Editing a nanobody against a plasmid stabilization system protein

A lone arginine stood out in the binding site, the only positively charged side chain on a surface of helices and strand rich in leucines and acidic residues. The target was a plasmid stabilization system protein from the PVC group of bacteria.

Target sequence: MNVQLSGEAERDLLNGVAFYDGGDRHAGDHFLESLTTDLRSLSFLGGVHAMRHGYHCMSASRFPFAIYYAVDSGSIFVIAILDERRDPGWIANRLQLG

Starting nanobody, numbered sequentially rather than by an antibody scheme: EVQLVESGGGLVQAGGSLRLSCAASGFQITVNFMGWYRQAPGKQRVVVASIFLSTYTKYPDSVKGRFTISRDNAKNTVYLQMNSLKPEDTAVYYCAKQKRFFSNDVDHWGQGTQVTVSS

Predicted structure:
């Protein structure tokens, strides 16, 4: 399946890279590589993950992040990539707004 | 089967501009690391631009500000805009699907396109 990201999801990913770059040395690079591997897995695992907040939700393999996506006409559409430790209300609002 | 086909190379005067294209087939560029490399006569192949997603890009200092990598997911195509070209930019330019972002660790190479910058 083809995997696409919304503009908001792209920003989420890059904000995560910037966040981890402010922490441990090279942590941003590890975050990018790990999340990219997870995103690529959706090309064959898309649609198998349980729903949360109206979207499929895949937990990232190495970081406390979740990838929220929809399946439409055989394509995977990633709408958000969010830190799982954020306030649940904030996550719900973010996913309702788009 | 993965294929990368470069085009747009040629002869250009110093100070001029050239745009390279790389048509990818056999995979989607969307969530893959893509890059442009060059190999001057007698030298090793080196990265000159990498792109991931729409705007995550990296360049070596030698071309920063002059070269711009971009992509069009609908056409499954990556571009390299080269401005303010210098004779030292003369090389064969290769498109690549990278294993690791902005590195020499490459999954697949294109055939290359010659760029020649004359004084």
């Amino acid at each position: 399946m083809n995997v696409q990201l919304s503009g908001e999801a792209e920003r989420d990913l890059l904000n995560g890279v910037a966040f981890y770059d402010g922490g441990d040395r090279h942590a941003g690079d590890h975050f990018l590589e790990s999340l990219t591997t997870d995103l690529r897995s959706l090309s064959f695992l898309g649609g198998v993950h349980a729903m949360r907040h109206g979207y499929h939700c895949m937990s990232a393999s190495r970081f406390p992040f979740a990838i929220y996506y929809a399946v439409d006409s055989g394509s995977i559409f990633v709408i958000a990539i969010l830190d799982e430790r954020r306030d649940p209300g904030w996550i719900a609002n973010r996913l309702q707004l788009g | 089967e993965v294929q990368l086909v470069e085009s747009g190379g040629g002869l250009v005067q110093a100070g001029g501009s050239l745009r390279l294209s790389c048509a990818a087939s056999g995979f989607q560029i969307t969530v893959n690391f893509m890059g442009w490399y060059r190999q001057a006569p007698g030298k090793q192949r080196v990265v000159v631009a990498s792109i991931f997603l729409s705007t995550y890009t990296k360049y070596p200092d030698s071309v920063k500000g002059r070269f711009t990598i971009s992509r069009d997911n609908a056409k499954n195509t990556v571009y390299l805009q080269m401005n303010s070209l210098k004779p030292e930019d003369t090389a064969v330019y290769y498109c690549a699907k990278q294993k690791r972002f902005f590195s020499n660790d490459v999954d697949h190479w294109g055939q290359g396109t010659q760029v020649t910058v004359s004084s």

At the start, the nanobody's CDR1 loop lay against target Asn2, Val3, Thr36 and that arginine, Arg40, while CDR2 met Glu10, Leu13, Leu14, Leu32 and Thr36. Each step edited the incumbent, the best design so far. All structures and outcomes here were computed, not measured.

Step 1. The F33Y variant, set against the starting design, was a stronger predicted binder and became the incumbent. In CDR1, Phe33 had rested on target Thr36. Tyrosine kept that contact, reached target Leu32 and hydrogen-bonded to Thr36, suggesting that its hydroxyl suited this polar spot among the leucines. Binder Thr30 also gained a hydrogen bond to the backbone of target Val3.

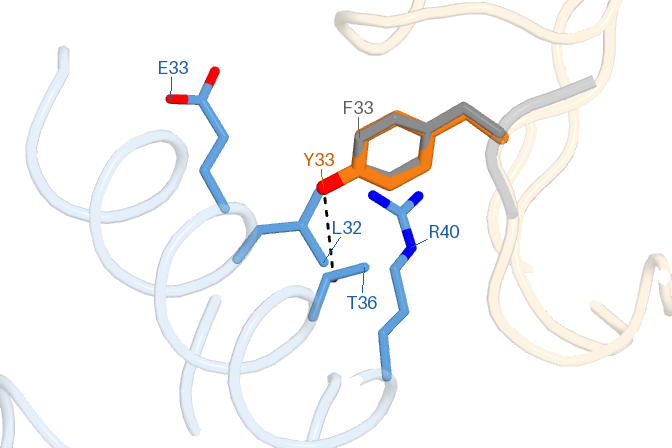
F33Y, with the old side chain in gray, the new one in orange, and target Leu32, Glu33, Thr36 and Arg40 in blue. These views use one predicted model apiece and draw its polar contacts as dashes; only those that persist from model to model count as bonds in the text.

Step 2. Judged against the incumbent, the Y33H/L53T variant's predicted hold was far looser. Tyr33 had touched target Leu32 and Thr36, and Leu53 in CDR2 had touched Glu10 and Leu14, but the variant could not be placed reliably. Both replacements were smaller and more polar, so either might have removed useful packing.

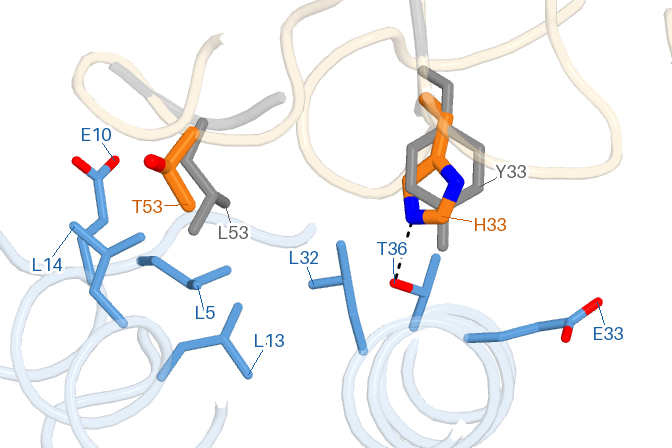
Y33H/L53T near target Glu10, Leu14, Leu32 and Thr36.

Step 3. In the modelled complex, Q28D bound less favorably than the incumbent. Gln28 in CDR1 had lain against target Asn2, whereas the shorter aspartate only grazed Asn2 and Val3. Binder Leu53 picked up target Leu5, but Thr30 lost its bond to Val3, so a poorer grip on the strand may explain the result.

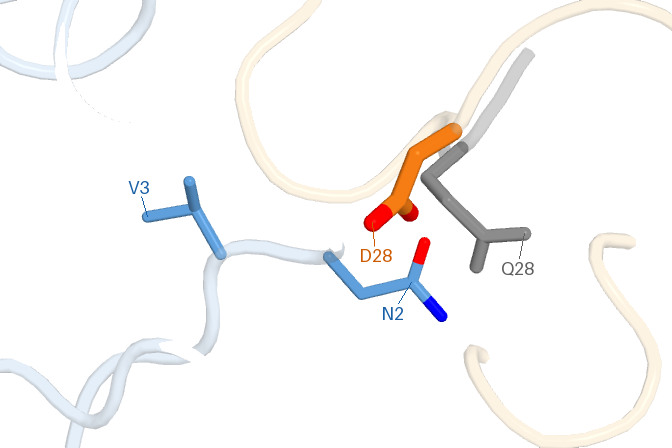
Q28D beside target Asn2 and Val3.

Step 4. Against the incumbent, R100E likely lost on predicted binding. Arg100 in CDR3 had only brushed target Glu33, and glutamate did the same. The contacts offered no explanation, though repulsion between neighboring negative charges was plausible.

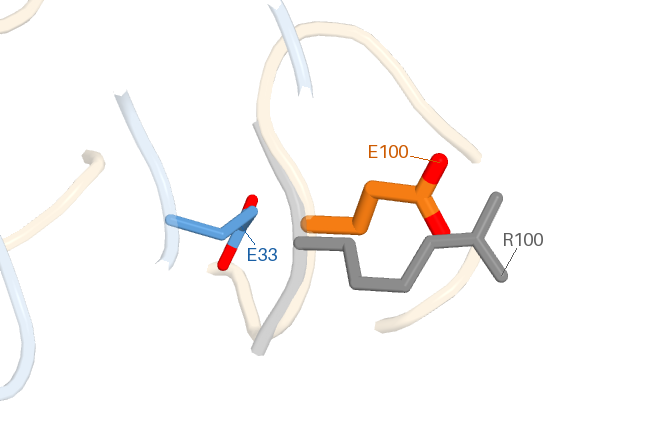
R100E beside target Glu33.

Step 5. With T30I/R100E in place, computed binding was far weaker than for the incumbent, and no dependable pose emerged. The charge reversal near target Glu33 recurred, and isoleucine lacked the hydroxyl with which Thr30 could bond to the target's Val3 backbone. Since R100E alone had cost less, T30I probably added to the damage.

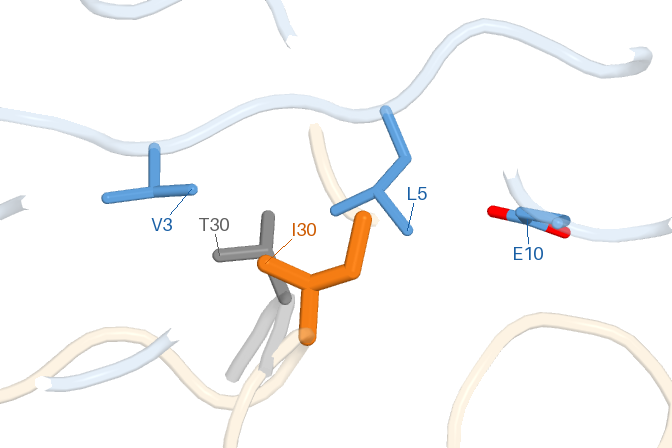
T30I near target Val3, Leu5 and Glu10.

Step 6. The Y33K/T55Y variant was predicted to be a much weaker binder than the incumbent, and its placement was uncertain. Lysine put a flexible, charged chain where a ring had met target Leu32 and Thr36. Tyrosine added bulk in CDR2, where Thr55 had scarcely reached target Leu14. Their effects could not be separated.

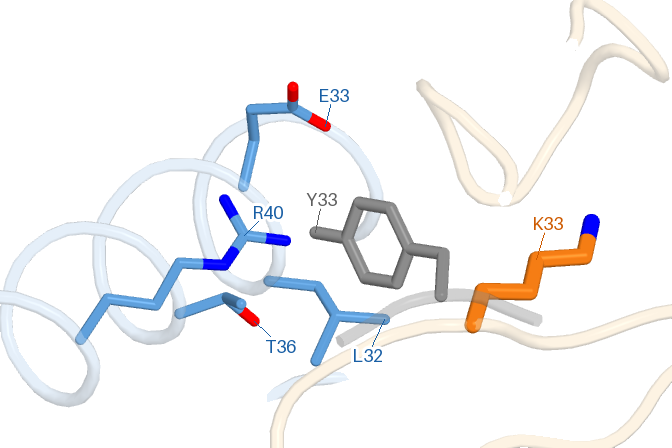
Y33K among target Leu32, Glu33, Thr36 and Arg40.

Step 7. The Y33M variant's modelled hold was far looser than the incumbent's, with no trustworthy pose. Methionine was hydrophobic but offered neither a flat ring for target Leu32 and Thr36 nor a hydroxyl. Hydrophobicity alone was apparently not enough here.

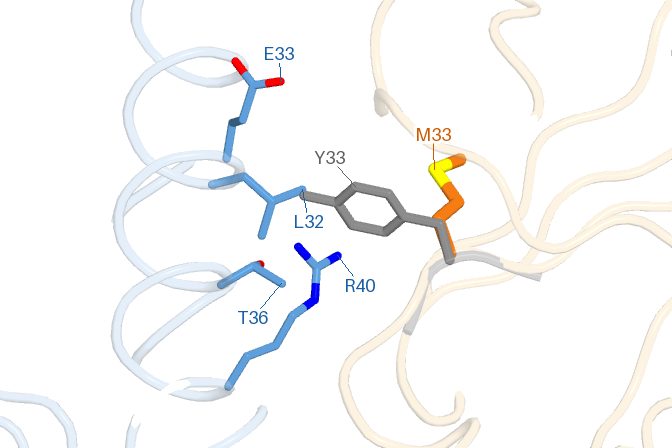
Y33M facing target Leu32, Glu33, Thr36 and Arg40.

Step 8. In the predicted complex, Y33W bound less favorably than the incumbent. Tryptophan stayed on target Thr36 but lost the hydrogen bond and touched Glu33 instead of Leu32. The loss was milder than with methionine, suggesting that an aromatic ring helped but that the larger one fitted less well.

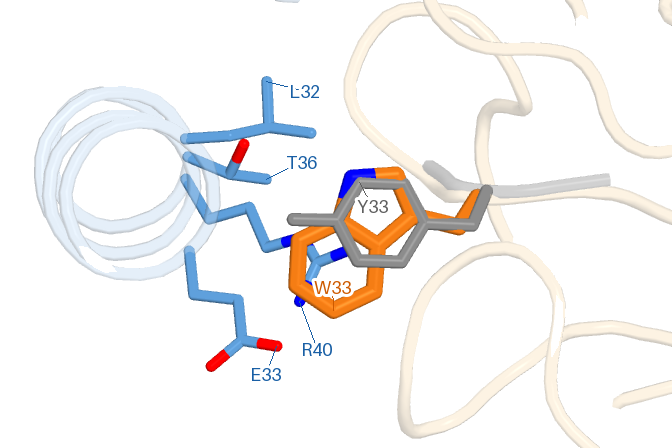
Y33W alongside target Leu32, Glu33, Thr36 and Arg40.

Step 9. Against the incumbent, Y33T/L53K likely lost heavily on computed binding. No reliable pose showed what replaced the old contacts. Threonine removed the ring from target Leu32 and Thr36. Lysine might have paired with target Glu10, but it also brought charge toward the nonpolar Leu14. Either edit could have been responsible.

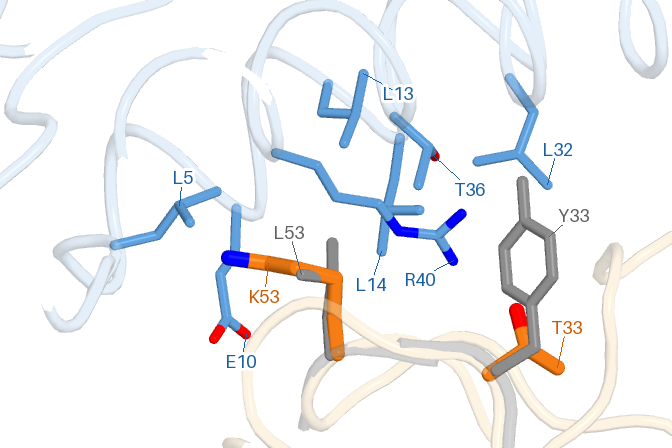
Y33T/L53K laid onto the earlier design's pose, near target Glu10, Leu14, Leu32 and Thr36.

Step 10. With L53W/S54I in place, expected binding was much weaker than for the incumbent, and the complex could not be modelled with confidence. Ser54 in CDR2 had hydrogen-bonded to target Glu10 through both backbone and side chain, and isoleucine had no hydroxyl to offer. Tryptophan may also have crowded the space Leu53 occupied against target Glu10 and Leu14.

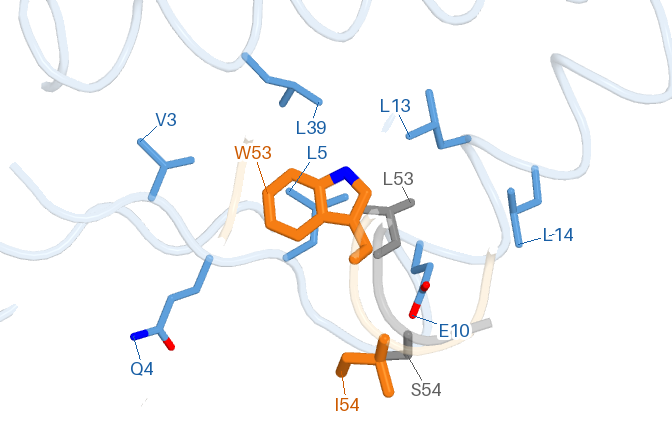
L53W/S54I near target Leu5, Glu10, Leu13 and Leu14.

Step 11. The N32F variant, set against the incumbent, was an equivalent predicted binder and was not kept. Asn32 in CDR1 had hydrogen-bonded to target Arg40, and phenylalanine leaned on that arginine instead. Binder Leu53 gained target Leu5 while Thr30 lost its bond to Val3, so the exchanges seemed to cancel.

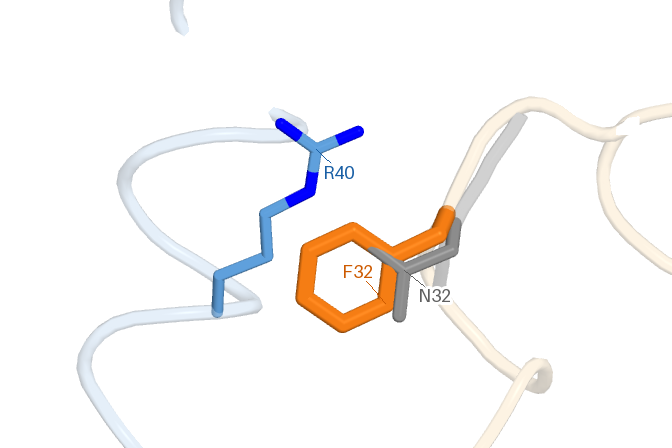
N32F beside target Arg40.

Step 12. Judged against the incumbent, the N32E variant's predicted hold was firmer. The hydrogen bond to target Arg40 became a salt bridge, and pairing opposite charges presumably outweighed binder Leu53's lost contact with target Leu14. The new incumbent carried N32E/F33Y.

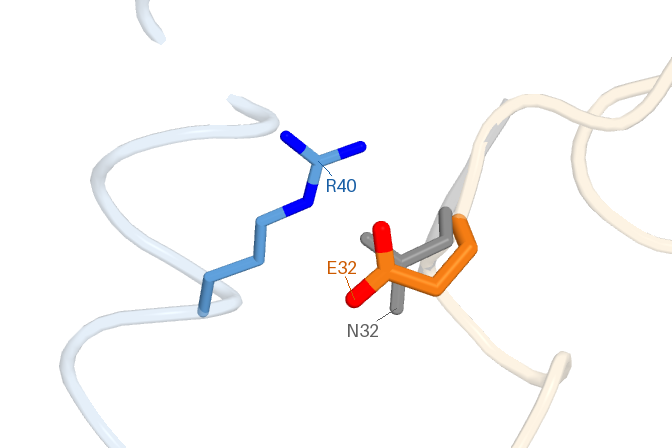
N32E beside target Arg40.

Step 13. In the modelled complex, F52Y/N104G bound more favorably than the incumbent, and both edits were carried forward. Tyr52 in CDR2 kept phenylalanine's packing against target Leu13, Leu32 and Thr36 and hydrogen-bonded to Thr36, while binder Tyr33 gave up its own bond there. Leu53 regained target Leu14. Position 104 in CDR3 made no lasting contact before or after, but an indirect effect of glycine on the loop could not be excluded, so the credit belonged to the pair.

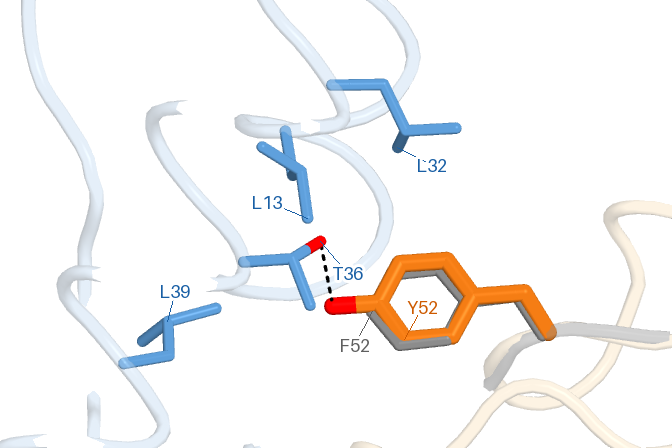
F52Y among target Leu13, Leu32, Thr36 and Leu39.

Step 14. Against the incumbent, Y52K/Y56S likely lost by a wide margin on predicted binding, leaving no credible pose. Tyr52 had covered target Leu13, Leu32 and Thr36, and its CDR2 neighbor Tyr56 had covered Leu14 and Leu32. A charged chain and a small polar group were probably poor cover for these leucines, though neither edit was tested alone.

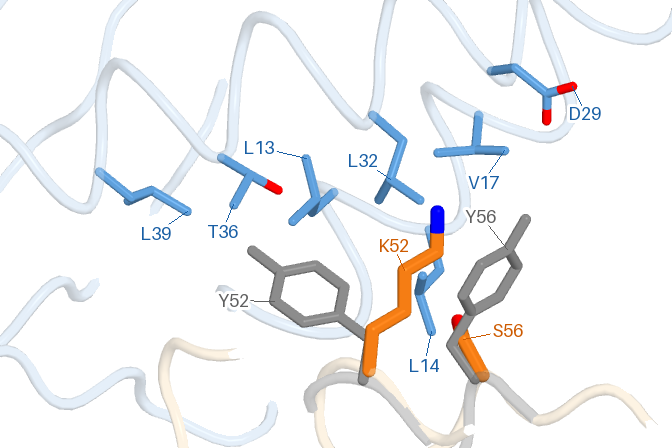
Y52K/Y56S laid onto the earlier design's pose, near target Leu13, Leu14, Leu32 and Thr36.

Step 15. With L53F/R100Y in place, computed binding was weaker than for the incumbent. Arg100 by now formed a salt bridge with target Glu33, which tyrosine reduced to simple packing. Phe53 kept leucine's contacts with target Glu10, Leu13 and Leu14 and added Leu5, and Tyr33 recovered target Leu32 and its bond to Thr36. However, Tyr52 left target Leu13, and the Ser54 backbone lost its bond to Glu10. The missing charge pair, a disturbed CDR2 or both could have been the cause.

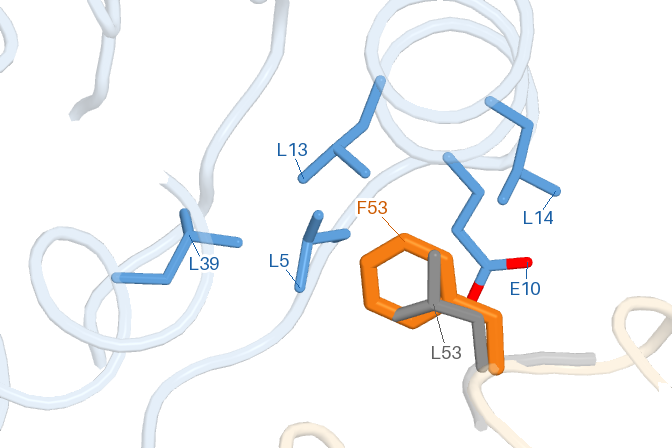
L53F among target Leu5, Glu10, Leu13 and Leu14.

Step 16. The T30N variant was predicted to be an equivalent binder, so the incumbent stayed. Thr30 at this stage only skimmed the target strand, whereas asparagine hydrogen-bonded to its Asn2 and the backbone of Val3. Binder Val31 gained contact with Val3, and Leu53 traded target Leu14 for Leu5. The new bonds may merely have repaid the cost of taking polar groups out of water.

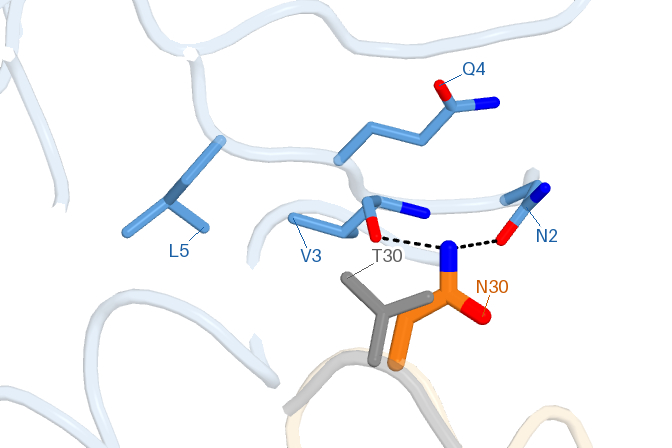
T30N along target Asn2, Val3, Gln4 and Leu5.

Step 17. The Y33N variant's computed hold was far looser than the incumbent's. Tyr33 had pressed on target Thr36, but asparagine made only glancing contact with Leu32, and the backbone of binder Val31 lost its hydrogen bond to target Arg40. Because Tyr33 was no longer hydrogen-bonded to Thr36, the result pointed to the ring itself as important.

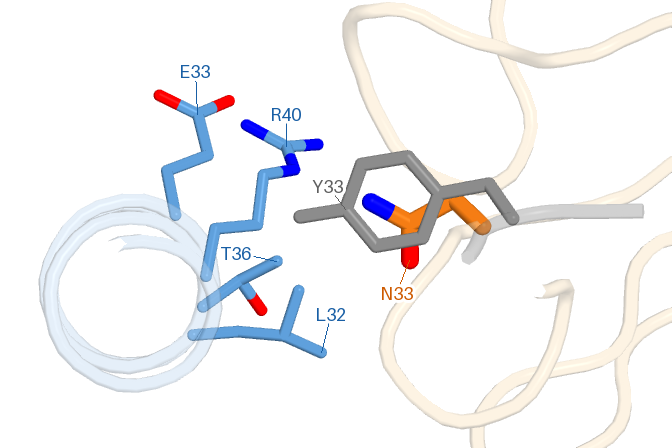
Y33N near target Leu32, Glu33, Thr36 and Arg40.

Step 18. In the predictions, L53N bound far less favorably than the incumbent and could not be positioned with any certainty. Leu53 had nestled against target Glu10, Leu13 and Leu14. Asparagine was roughly similar in shape but polar, which suggested that this spot needed a nonpolar side chain.

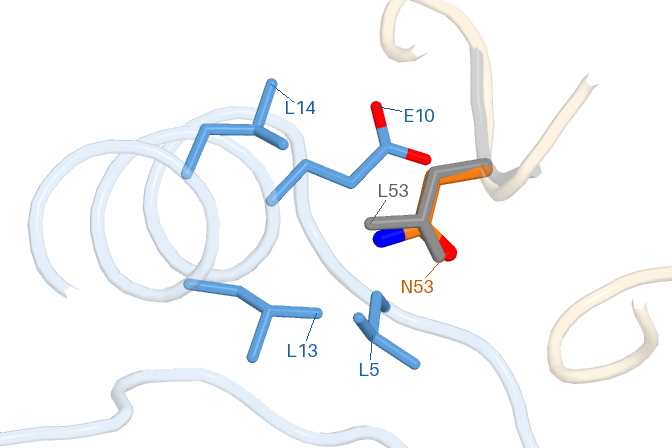
L53N near target Leu5, Glu10, Leu13 and Leu14.

Step 19. Against the incumbent, K99L likely tied on predicted binding and was not adopted. Neither lysine nor leucine at this CDR3 position touched the target consistently. Binder Thr30 regained its bond to the target's Val3 backbone, without evident benefit.

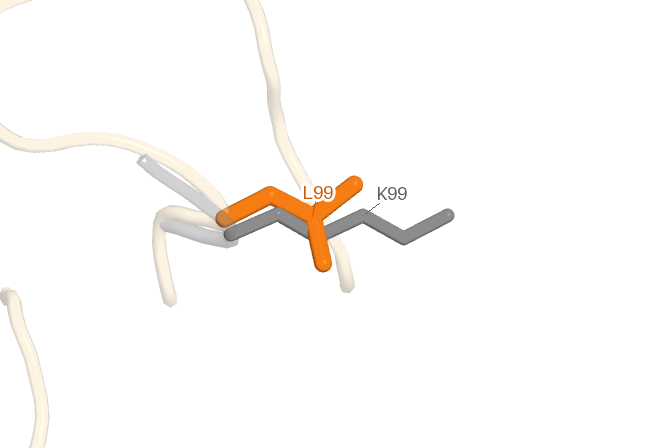
K99L, with no target residue close enough to be drawn.

The best design overall was the incumbent from step 13, carrying N32E/F33Y/F52Y/N104G. It was predicted to bind far better than the starting nanobody, and its interface was modelled with confidence.

Final sequence: EVQLVESGGGLVQAGGSLRLSCAASGFQITVEYMGWYRQAPGKQRVVVASIYLSTYTKYPDSVKGRFTISRDNAKNTVYLQMNSLKPEDTAVYYCAKQKRFFSGDVDHWGQGTQVTVSS

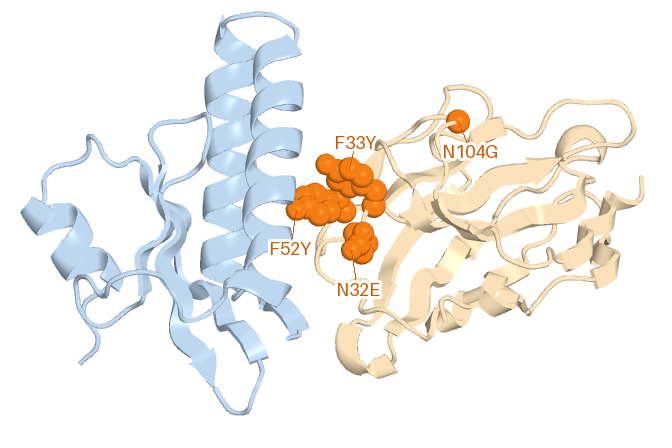
The whole final complex, with the target in pale blue, the binder in pale orange and the side chains that differ from the start as orange spheres.

For this target, the predictions favored a core of aromatic and nonpolar side chains over its leucines and Thr36. Binder position 33 did best with a six-membered aromatic ring, preferably tyrosine. Tyr52, Leu53 and Tyr56 completed the core, with a tyrosine hydroxyl available to target Thr36. Around it, the predictions favored complementary polar partners: binder Glu32 and the Val31 backbone for target Arg40, Arg100 for target Glu33, Ser54 for target Glu10, and Gln28 against target Asn2.

The changes to avoid, by the same predictions, were removing or enlarging the ring at binder position 33, making 53 polar, and placing an acid at 28 or 100. Stripping the rings from 52 and 56, or adding bulk at 53, also fared poorly, though only in paired edits. Extra hydrogen bonds to the target's strand brought no clear predicted gain.